Side-chain replacements in a minibinder directed at a metal-dependent hydrolase

The starting design was a helical minibinder of 72 residues, which laid its second and third helices against a metal-dependent hydrolase from unclassified Elusimicrobiota. The target sequence may represent a single domain of that protein.

Target sequence: MAACITPKRVNVKPAEAEVKFQRLVSAWAKKIHAEPSRIRFQKMTKKWASCSTAGQITFNTALFAKSRKFQEAVVVHELVHLLVPNHGKLFRSIFLSFVPVGEKIFKGVSC

Starting design: SLEERAEEFLKTIDKNYGGDDRRYIKRQFKHILKAPKKEQIEQLKAHIKVFRDIMNKKDLDEMVSLIKESAQ

The two are predicted to dock like this:
């Protein structure tokens, strides 16, 4: 019995979700003019995402099951942190200019 | 030249604004001017509400004028 053992992916759903999510992040980064230095994906229990002072953004893999509107709000929120580290007036102005309904979603997103 | 006017505009921003506002205005202005000409007006439109929130009218009018000229 010779099994066709191929290391090639046949069904790598997390990788497909990561690629799709990376494209979403890239599109928003271009629009906002905020490029992360690195994007990572990690299962998280308390946060939807985090942003380091060096510009690395880590996204919770739980986001892959959320609606596109929720995903976009989290993505934009983290990208705006690359421009304005604090949640002050400028941060809110930028965030709401791109995600007008984001204040409801905003209170559920960890920075 | 347009480049000279853009440099003078950046100096005006350094003079008139501080902190995160200054940094945001300069960063976005530079990014818009580096974009392909056909994209520059769309990018200005995407950020104009924030610019209105933080810039005086004289400086905003000059920014808009520079970007419109660049996009021609």
């Amino acid at each position: 019995m010779a099994a066709c053992i191929t290391p090639k992916r046949v069904n790598v759903k997390p990788a497909e979700a990561e690629v799709k999510f990376q494209r979403l992040v890239s599109a928003w980064a271009k629009k906002i003019h905020a490029e992360p230095s690195r994007i990572r994906f990690q299962k998280m229990t308390k946060k939807w995402a985090s942003c380091s002072t060096a510009g690395q953004i880590t996204f919770n893999t739980a986001l892959f099951a959320k609606s596109r509107k929720f995903q976009e709000a989290v993505v934009v929120h983290e990208l705006v942190h690359l421009l304005v580290p604090n949640h002050g007036k400028l941060f809110r102005s930028i965030f709401l200019s791109f995600v007008p309904v984001g204040e409801k979603i905003f209170k559920g997103v960890s920075c | 030249s347009l480049e000279e006017r853009a440099e003078e505009f950046l100096k005006t921003i350094d003079k008139n604004y501080g902190g995160d506002d200054r940094r945001y205005i300069k960063r976005q202005f530079k990014h818009i001017l580096k974009a392909p000409k056909k994209e520059q007006i769309e990018q200005l439109k995407a950020h104009i509400k924030v610019f209105r929130d933080i810039m005086n009218k004289k400086d905003l009018d000059e920014m808009v004028s520079l970007i419109k000229e660049s996009a021609q």

The structures, like every gain, loss and neutral effect described here, were computed rather than measured.

Much of the polar interface converged on a target loop residue, His33. Binder Gln28 and Gln43 formed hydrogen bonds to it, and binder His31 and His47 rested against it. Binder Arg27, Gln28 and His47 also bonded to the target backbone at His33, Ile32 and Lys31, respectively. A more hydrophobic region placed binder Tyr24 against target Leu83 and Ile94, binder Val50 against Ile94, and binder Ile54 against Leu90, with a hydrogen bond from binder Asp53 to target Ser93 alongside. Each new design was made from, and compared with, the best one so far, termed the reference. All replacements were in the binder.

The first design carried Glu39Asp, at a position in the third helix that had no persistent contact with the target. Predicted affinity was essentially unchanged. Aspartate likewise found no partner, so shortening the side chain while keeping its charge probably mattered little to the interface. The starting design remained the reference.

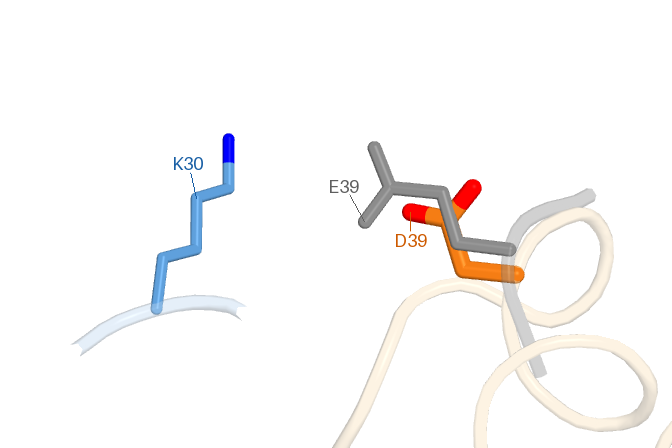
Glu39Asp is shown near target Lys30, with the old side chain in gray, the new one in orange and the target residue in blue. These views use one predicted model apiece and draw its polar contacts as dashes; the text goes by what most predictions agree on, which may be fewer bonds.

The next design combined Asp20His + Ile32Gly + Gln43Leu + Val50Tyr. Binder Asp20 had grazed target Val84, Pro85 and Leu90, and binder Ile32 had grazed target His33, while Gln43 had bonded to that histidine and Val50 had rested on target Ile94. The combination was disfavored by the calculation and was discarded. No reliable bound arrangement emerged. Leucine could not have preserved the side-chain hydrogen bond of Gln43, but this design alone could not assign the loss to any one replacement.

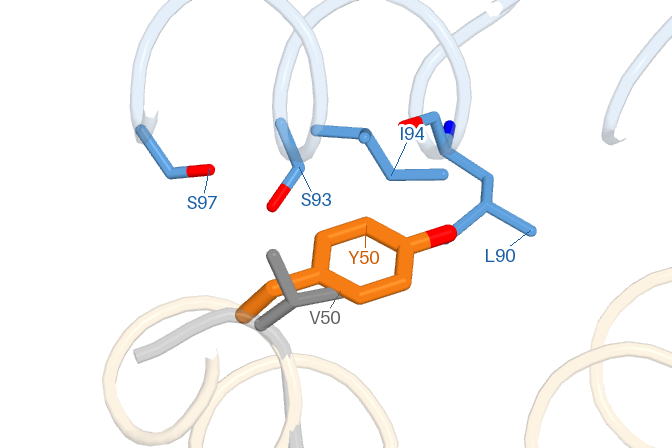
Val50Tyr is shown with target Leu90, Ser93, Ile94 and Ser97, with the variant superimposed on the pose of the earlier design.

Val50Tyr was then examined alone, exchanging the small branched side chain on target Ile94 for an aromatic ring. Predicted affinity decreased, and the binder again could not be placed with confidence. Tyrosine was probably too large for the space against the target helix. This replacement was therefore sufficient to cause a loss, although that did not show its earlier companions to be harmless. Val50 was retained.

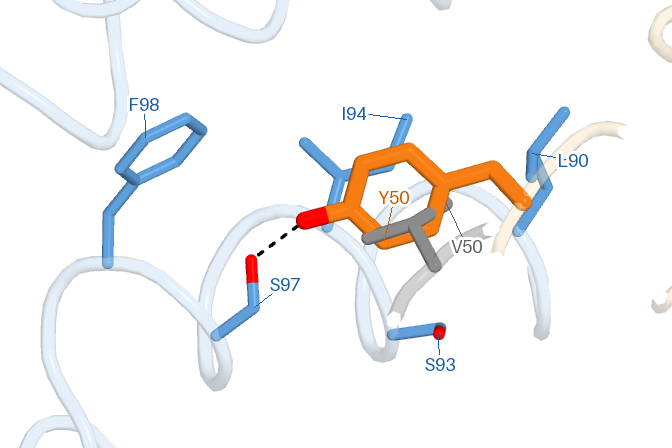
Val50Tyr is shown among target Leu90, Ser93, Ile94, Ser97 and Phe98.

One helical turn farther along, Ile54Asp altered the residue that lay against target Leu90. It was predicted to weaken binding and was not kept. The modelled complex was too uncertain to define new contacts. A short, charged side chain would be a poor partner for leucine, since it offers little nonpolar surface and is costly to remove from water.

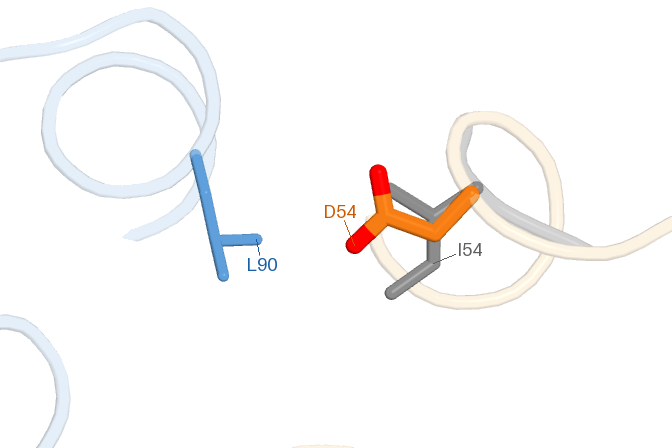
Ile54Asp is shown beside target Leu90.

In the second helix, His31Tyr replaced a histidine that leaned on target His33. Predicted affinity increased, and this design became the reference. Tyrosine contacted the same target residue, so the gain involved no new partner. Its larger ring may have covered the target histidine more effectively, although the contacts alone did not establish a reason.

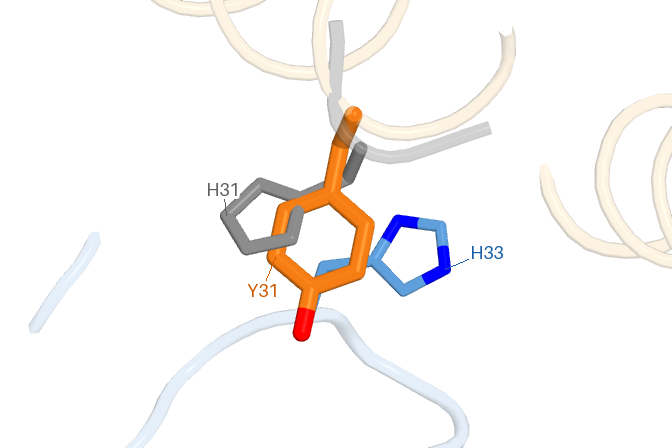
His31Tyr is shown beside target His33.

Tyr24Arg changed the aromatic residue that spanned target Leu83 and Ile94. The replacement was expected to reduce affinity sharply, and it left no dependable model of the complex. A flexible side chain ending in a positive charge was probably ill suited to a hydrophobic surface that the broad tyrosine ring could cover. Tyr24 stayed in the reference.

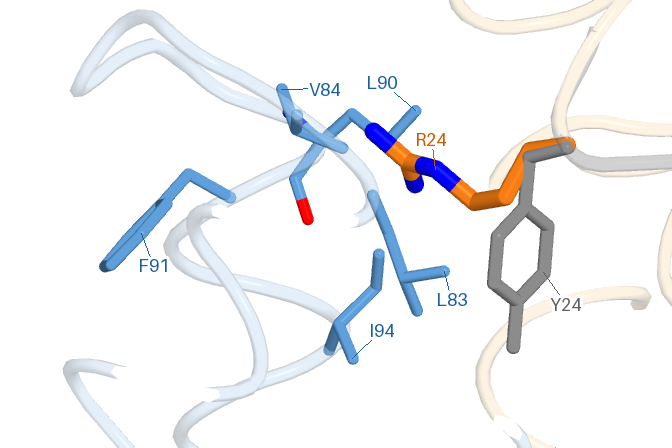
Tyr24Arg is shown with target Leu83, Val84, Leu90, Phe91 and Ile94, with the variant overlaid on the pose of the earlier design.

Another design introduced Tyr31His + Ile32Met + Gln43Met + Ile54Leu. Binder Tyr31, Ile32 and Gln43 had met target His33 through packing, a marginal contact and a hydrogen bond, respectively, while Ile54 had touched target Leu90. Together the replacements were predicted to weaken binding, and none was carried forward. Leu54 preserved the leucine contact and Met43 still touched target His33, without a hydrogen bond, but binder His31 and Met32 had no stable partners. Binder Gln28 also lost its hold on target His33, and binder His47 lost its bond to the backbone of target Lys31. A general loosening of the polar network seemed likely, though the individual contributions could not be separated.

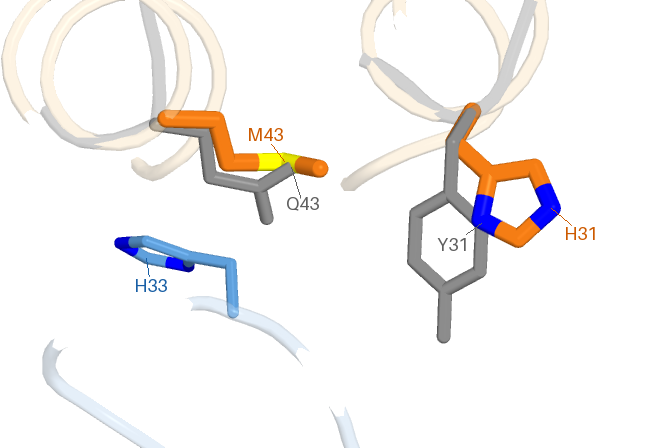
Gln43Met and Tyr31His are shown around target His33, with the old binder superimposed on the new pose.

Ala46Leu enlarged a residue of the third helix that had only brushed target Phe98. The calculation neither favored nor disfavored it, and the reference stood. Leucine reached target Lys31, while the neighboring binder His47 lost contact with target Phe98. One packing interaction may simply have offset the other.

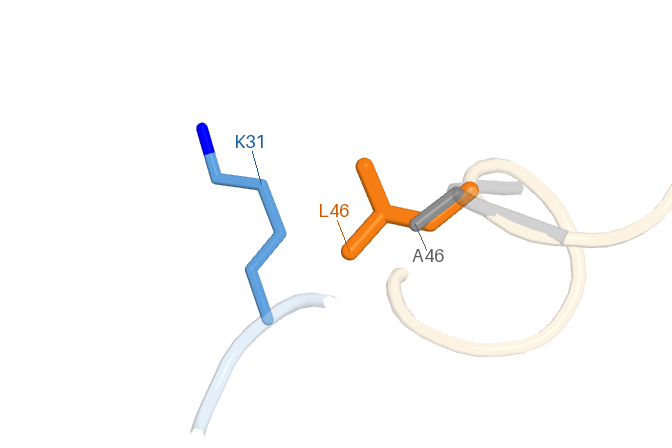
Ala46Leu is shown beside target Lys31.

Ile48Met concerned a nearby position with no sustained target contact. Predicted affinity remained about the same, so isoleucine was kept. Methionine did not engage the target either. A hydrogen bond that binder His47 made to target His33 in the reference disappeared, which suggested that this particular bond contributed little.

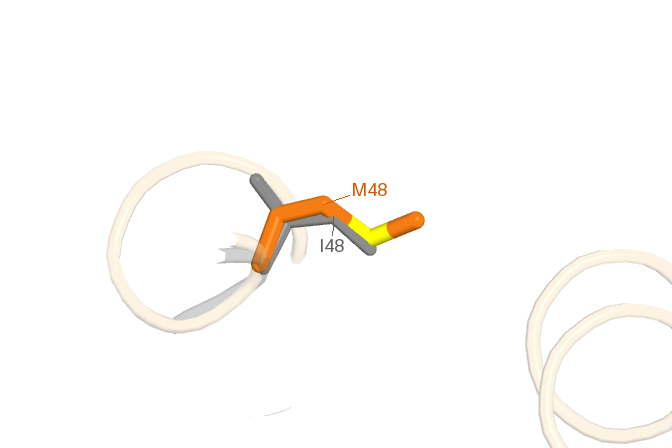
Ile48Met is shown with no target residue close enough to be drawn.

Ile32Thr placed a smaller, more polar side chain where binder Ile32 had made only glancing contact with target His33. The design was strongly disfavored by the calculation and was set aside. Threonine had no lasting target contact, and the effects extended to its neighbors. Binder Arg27 lost its bond to the backbone of target His33, and binder Gln28 lost both its bond to that residue and its packing against it. Binder His47 gained a bond to the backbone of target Ile32, evidently without compensating. The binder's isoleucine may thus have served as a structural support, holding the second helix in position against the target loop.

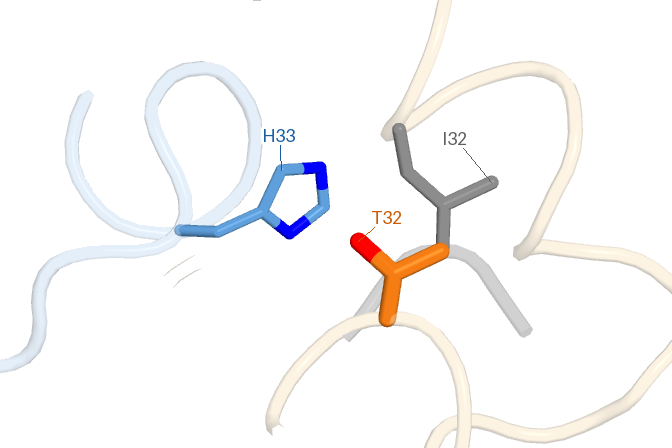
Ile32Thr is shown near target His33.

With Ala46Tyr, an aromatic ring took the place of the methyl group at the edge of target Phe98. A decrease in predicted affinity followed, and alanine was retained. Tyrosine contacted target Lys31, as leucine had, so reaching that lysine was not enough to improve the design. The rigid ring may have been harder to accommodate than leucine.

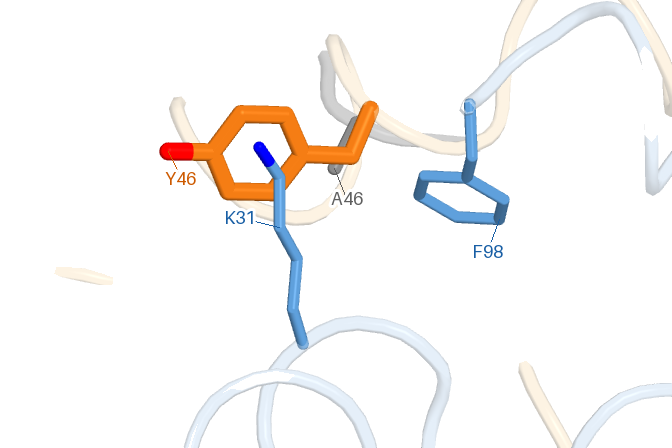
Ala46Tyr is shown with target Lys31 and Phe98.

Asp20Asn removed the charge from a residue that, in the current reference, rested against target Val84. No appreciable change in affinity was predicted, and the replacement was not adopted. Asparagine made only faint contacts with target Val84, Pro85, Asn86 and Leu90. The negative charge at this peripheral position therefore appeared dispensable.

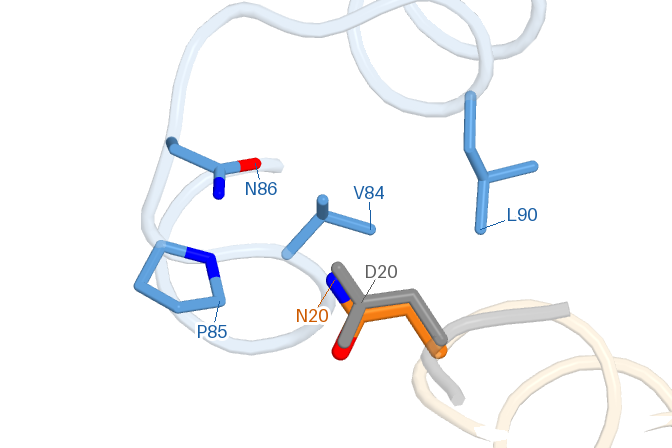
Asp20Asn is shown with target Val84, Pro85, Asn86 and Leu90.

Ala46Val put a compact branched side chain in place of the alanine that skimmed target Phe98. This design was expected to reduce affinity, leaving the reference unchanged. Valine touched both target Lys31 and Phe98, so the added contacts did not explain the result. Branching close to the backbone makes valine less suited to a helix than alanine or leucine, and the position may have been sensitive to shape as well as size.

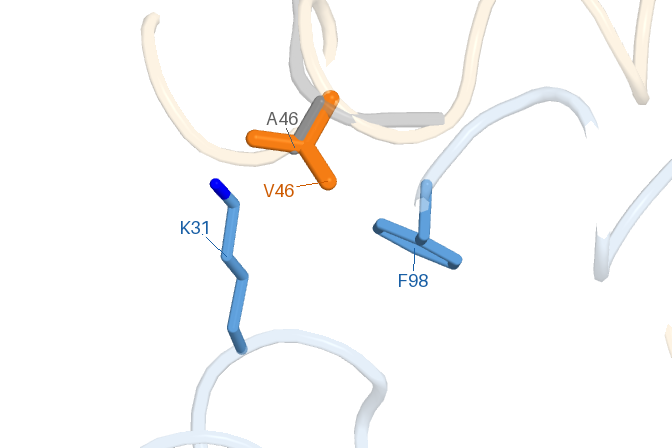
Ala46Val is shown with target Lys31 and Phe98.

A further design brought together Asp21Tyr + Lys30Arg + Ala46Leu + Ile48Met. Binder Asp21 and Ala46 had lightly touched target Leu90 and Phe98, respectively, whereas binder Lys30 and Ile48 had no regular partners on the target. The set was predicted to strengthen binding, and all four replacements entered the reference alongside Tyr31. Tyr21 settled against target Leu90, and Leu46 against target Lys31 and Phe98, while Arg30 and Met48 remained unengaged. Binder His47 gave up its hydrogen bond to target His33 and its contact with target Phe98. Because Ala46Leu and Ile48Met had each been neutral alone, better coverage of the hydrophobic patch by Tyr21 was a plausible explanation. That replacement was never isolated, however, and Arg30 or a joint effect could also have contributed.

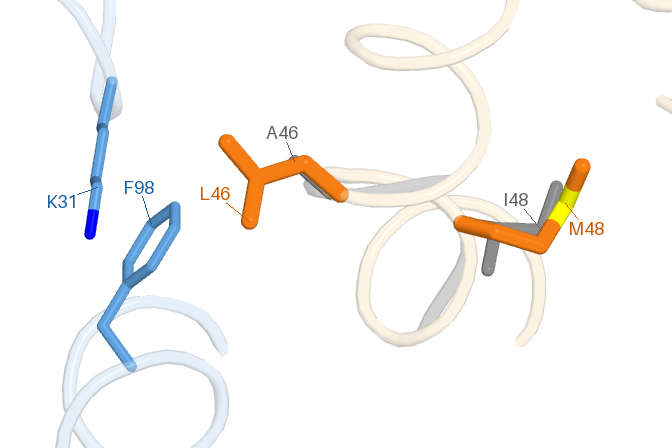
Ala46Leu and Ile48Met are shown with target Lys31 and Phe98.

Glu7Lys reversed a charge in the first helix, at a site without consistent target contact. The effect on predicted affinity was negligible, and glutamate was kept. Lysine made no stable contact either, presumably because this position lay away from the binding surface.

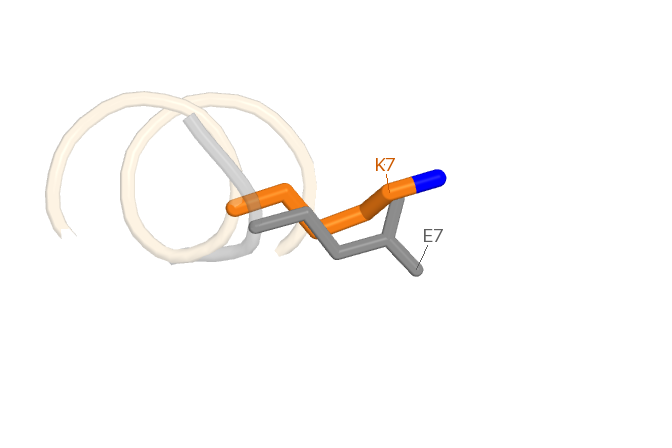
Glu7Lys is shown with no target residue near enough to be drawn.

Tyr31Glu substituted an acidic side chain for the ring lying against target His33. The calculation favored this design, which became the reference. Glutamate continued to rest against the histidine, with no new hydrogen bond evident. Its carboxylate may have interacted favorably with the polar imidazole, particularly if that ring carried some positive charge. Since tyrosine had surpassed histidine and glutamate had surpassed tyrosine, an aromatic ring was not required here, and the two gains may have had different causes.

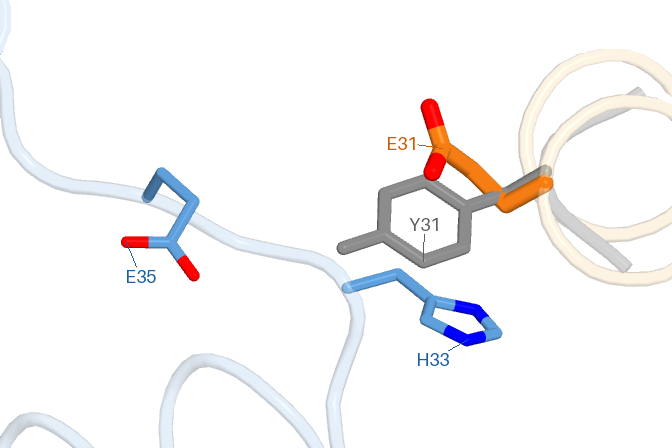
Tyr31Glu is shown with target His33 and Glu35.

This design was the best overall. It differed from the start by Asp21Tyr + Lys30Arg + His31Glu + Ala46Leu + Ile48Met, its predicted affinity was much higher, and its interface was modelled with confidence.

Final design: SLEERAEEFLKTIDKNYGGDYRRYIKRQFREILKAPKKEQIEQLKLHMKVFRDIMNKKDLDEMVSLIKESAQ

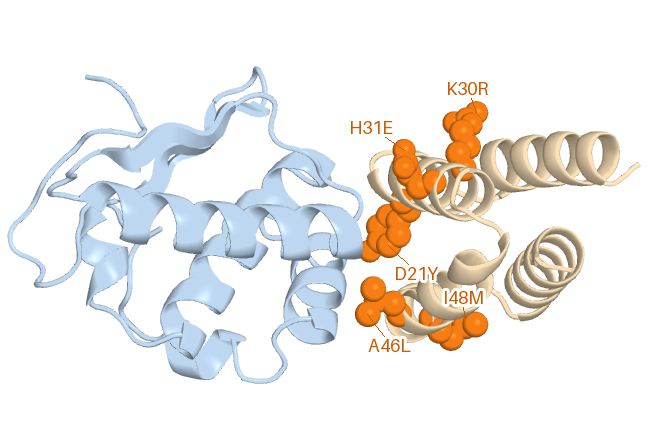
The whole final complex is shown with the target in pale blue, the binder in pale orange and the side chains that differ from the start as orange spheres.

Taken together, the predictions favored a binder that covered the target's hydrophobic patch while maintaining a polar network around its His33. On the patch formed by target Leu83, Leu90 and Ile94, they favored an aromatic residue at binder position 24, a small nonpolar one at 50 and an aliphatic one at 54. Binder Tyr21 extended this coverage and Leu46 reached target Lys31 and Phe98, although both were favored only as part of a combination. Around target His33, the preferred design kept the hydrogen bonds of binder Arg27, Gln28, Gln43 and His47 to the histidine or the adjoining backbone, with glutamate at position 31 and isoleucine at 32 as a likely support. Binder Lys49 and Asp53 met target Ser97 and Ser93, but their importance was untested. Single replacements at binder positions 7, 20, 39 and 48 made little difference. The calculations weighed against tyrosine at binder position 50, aspartate at 54 and valine or tyrosine at 46, and most heavily against arginine at 24 and threonine at 32.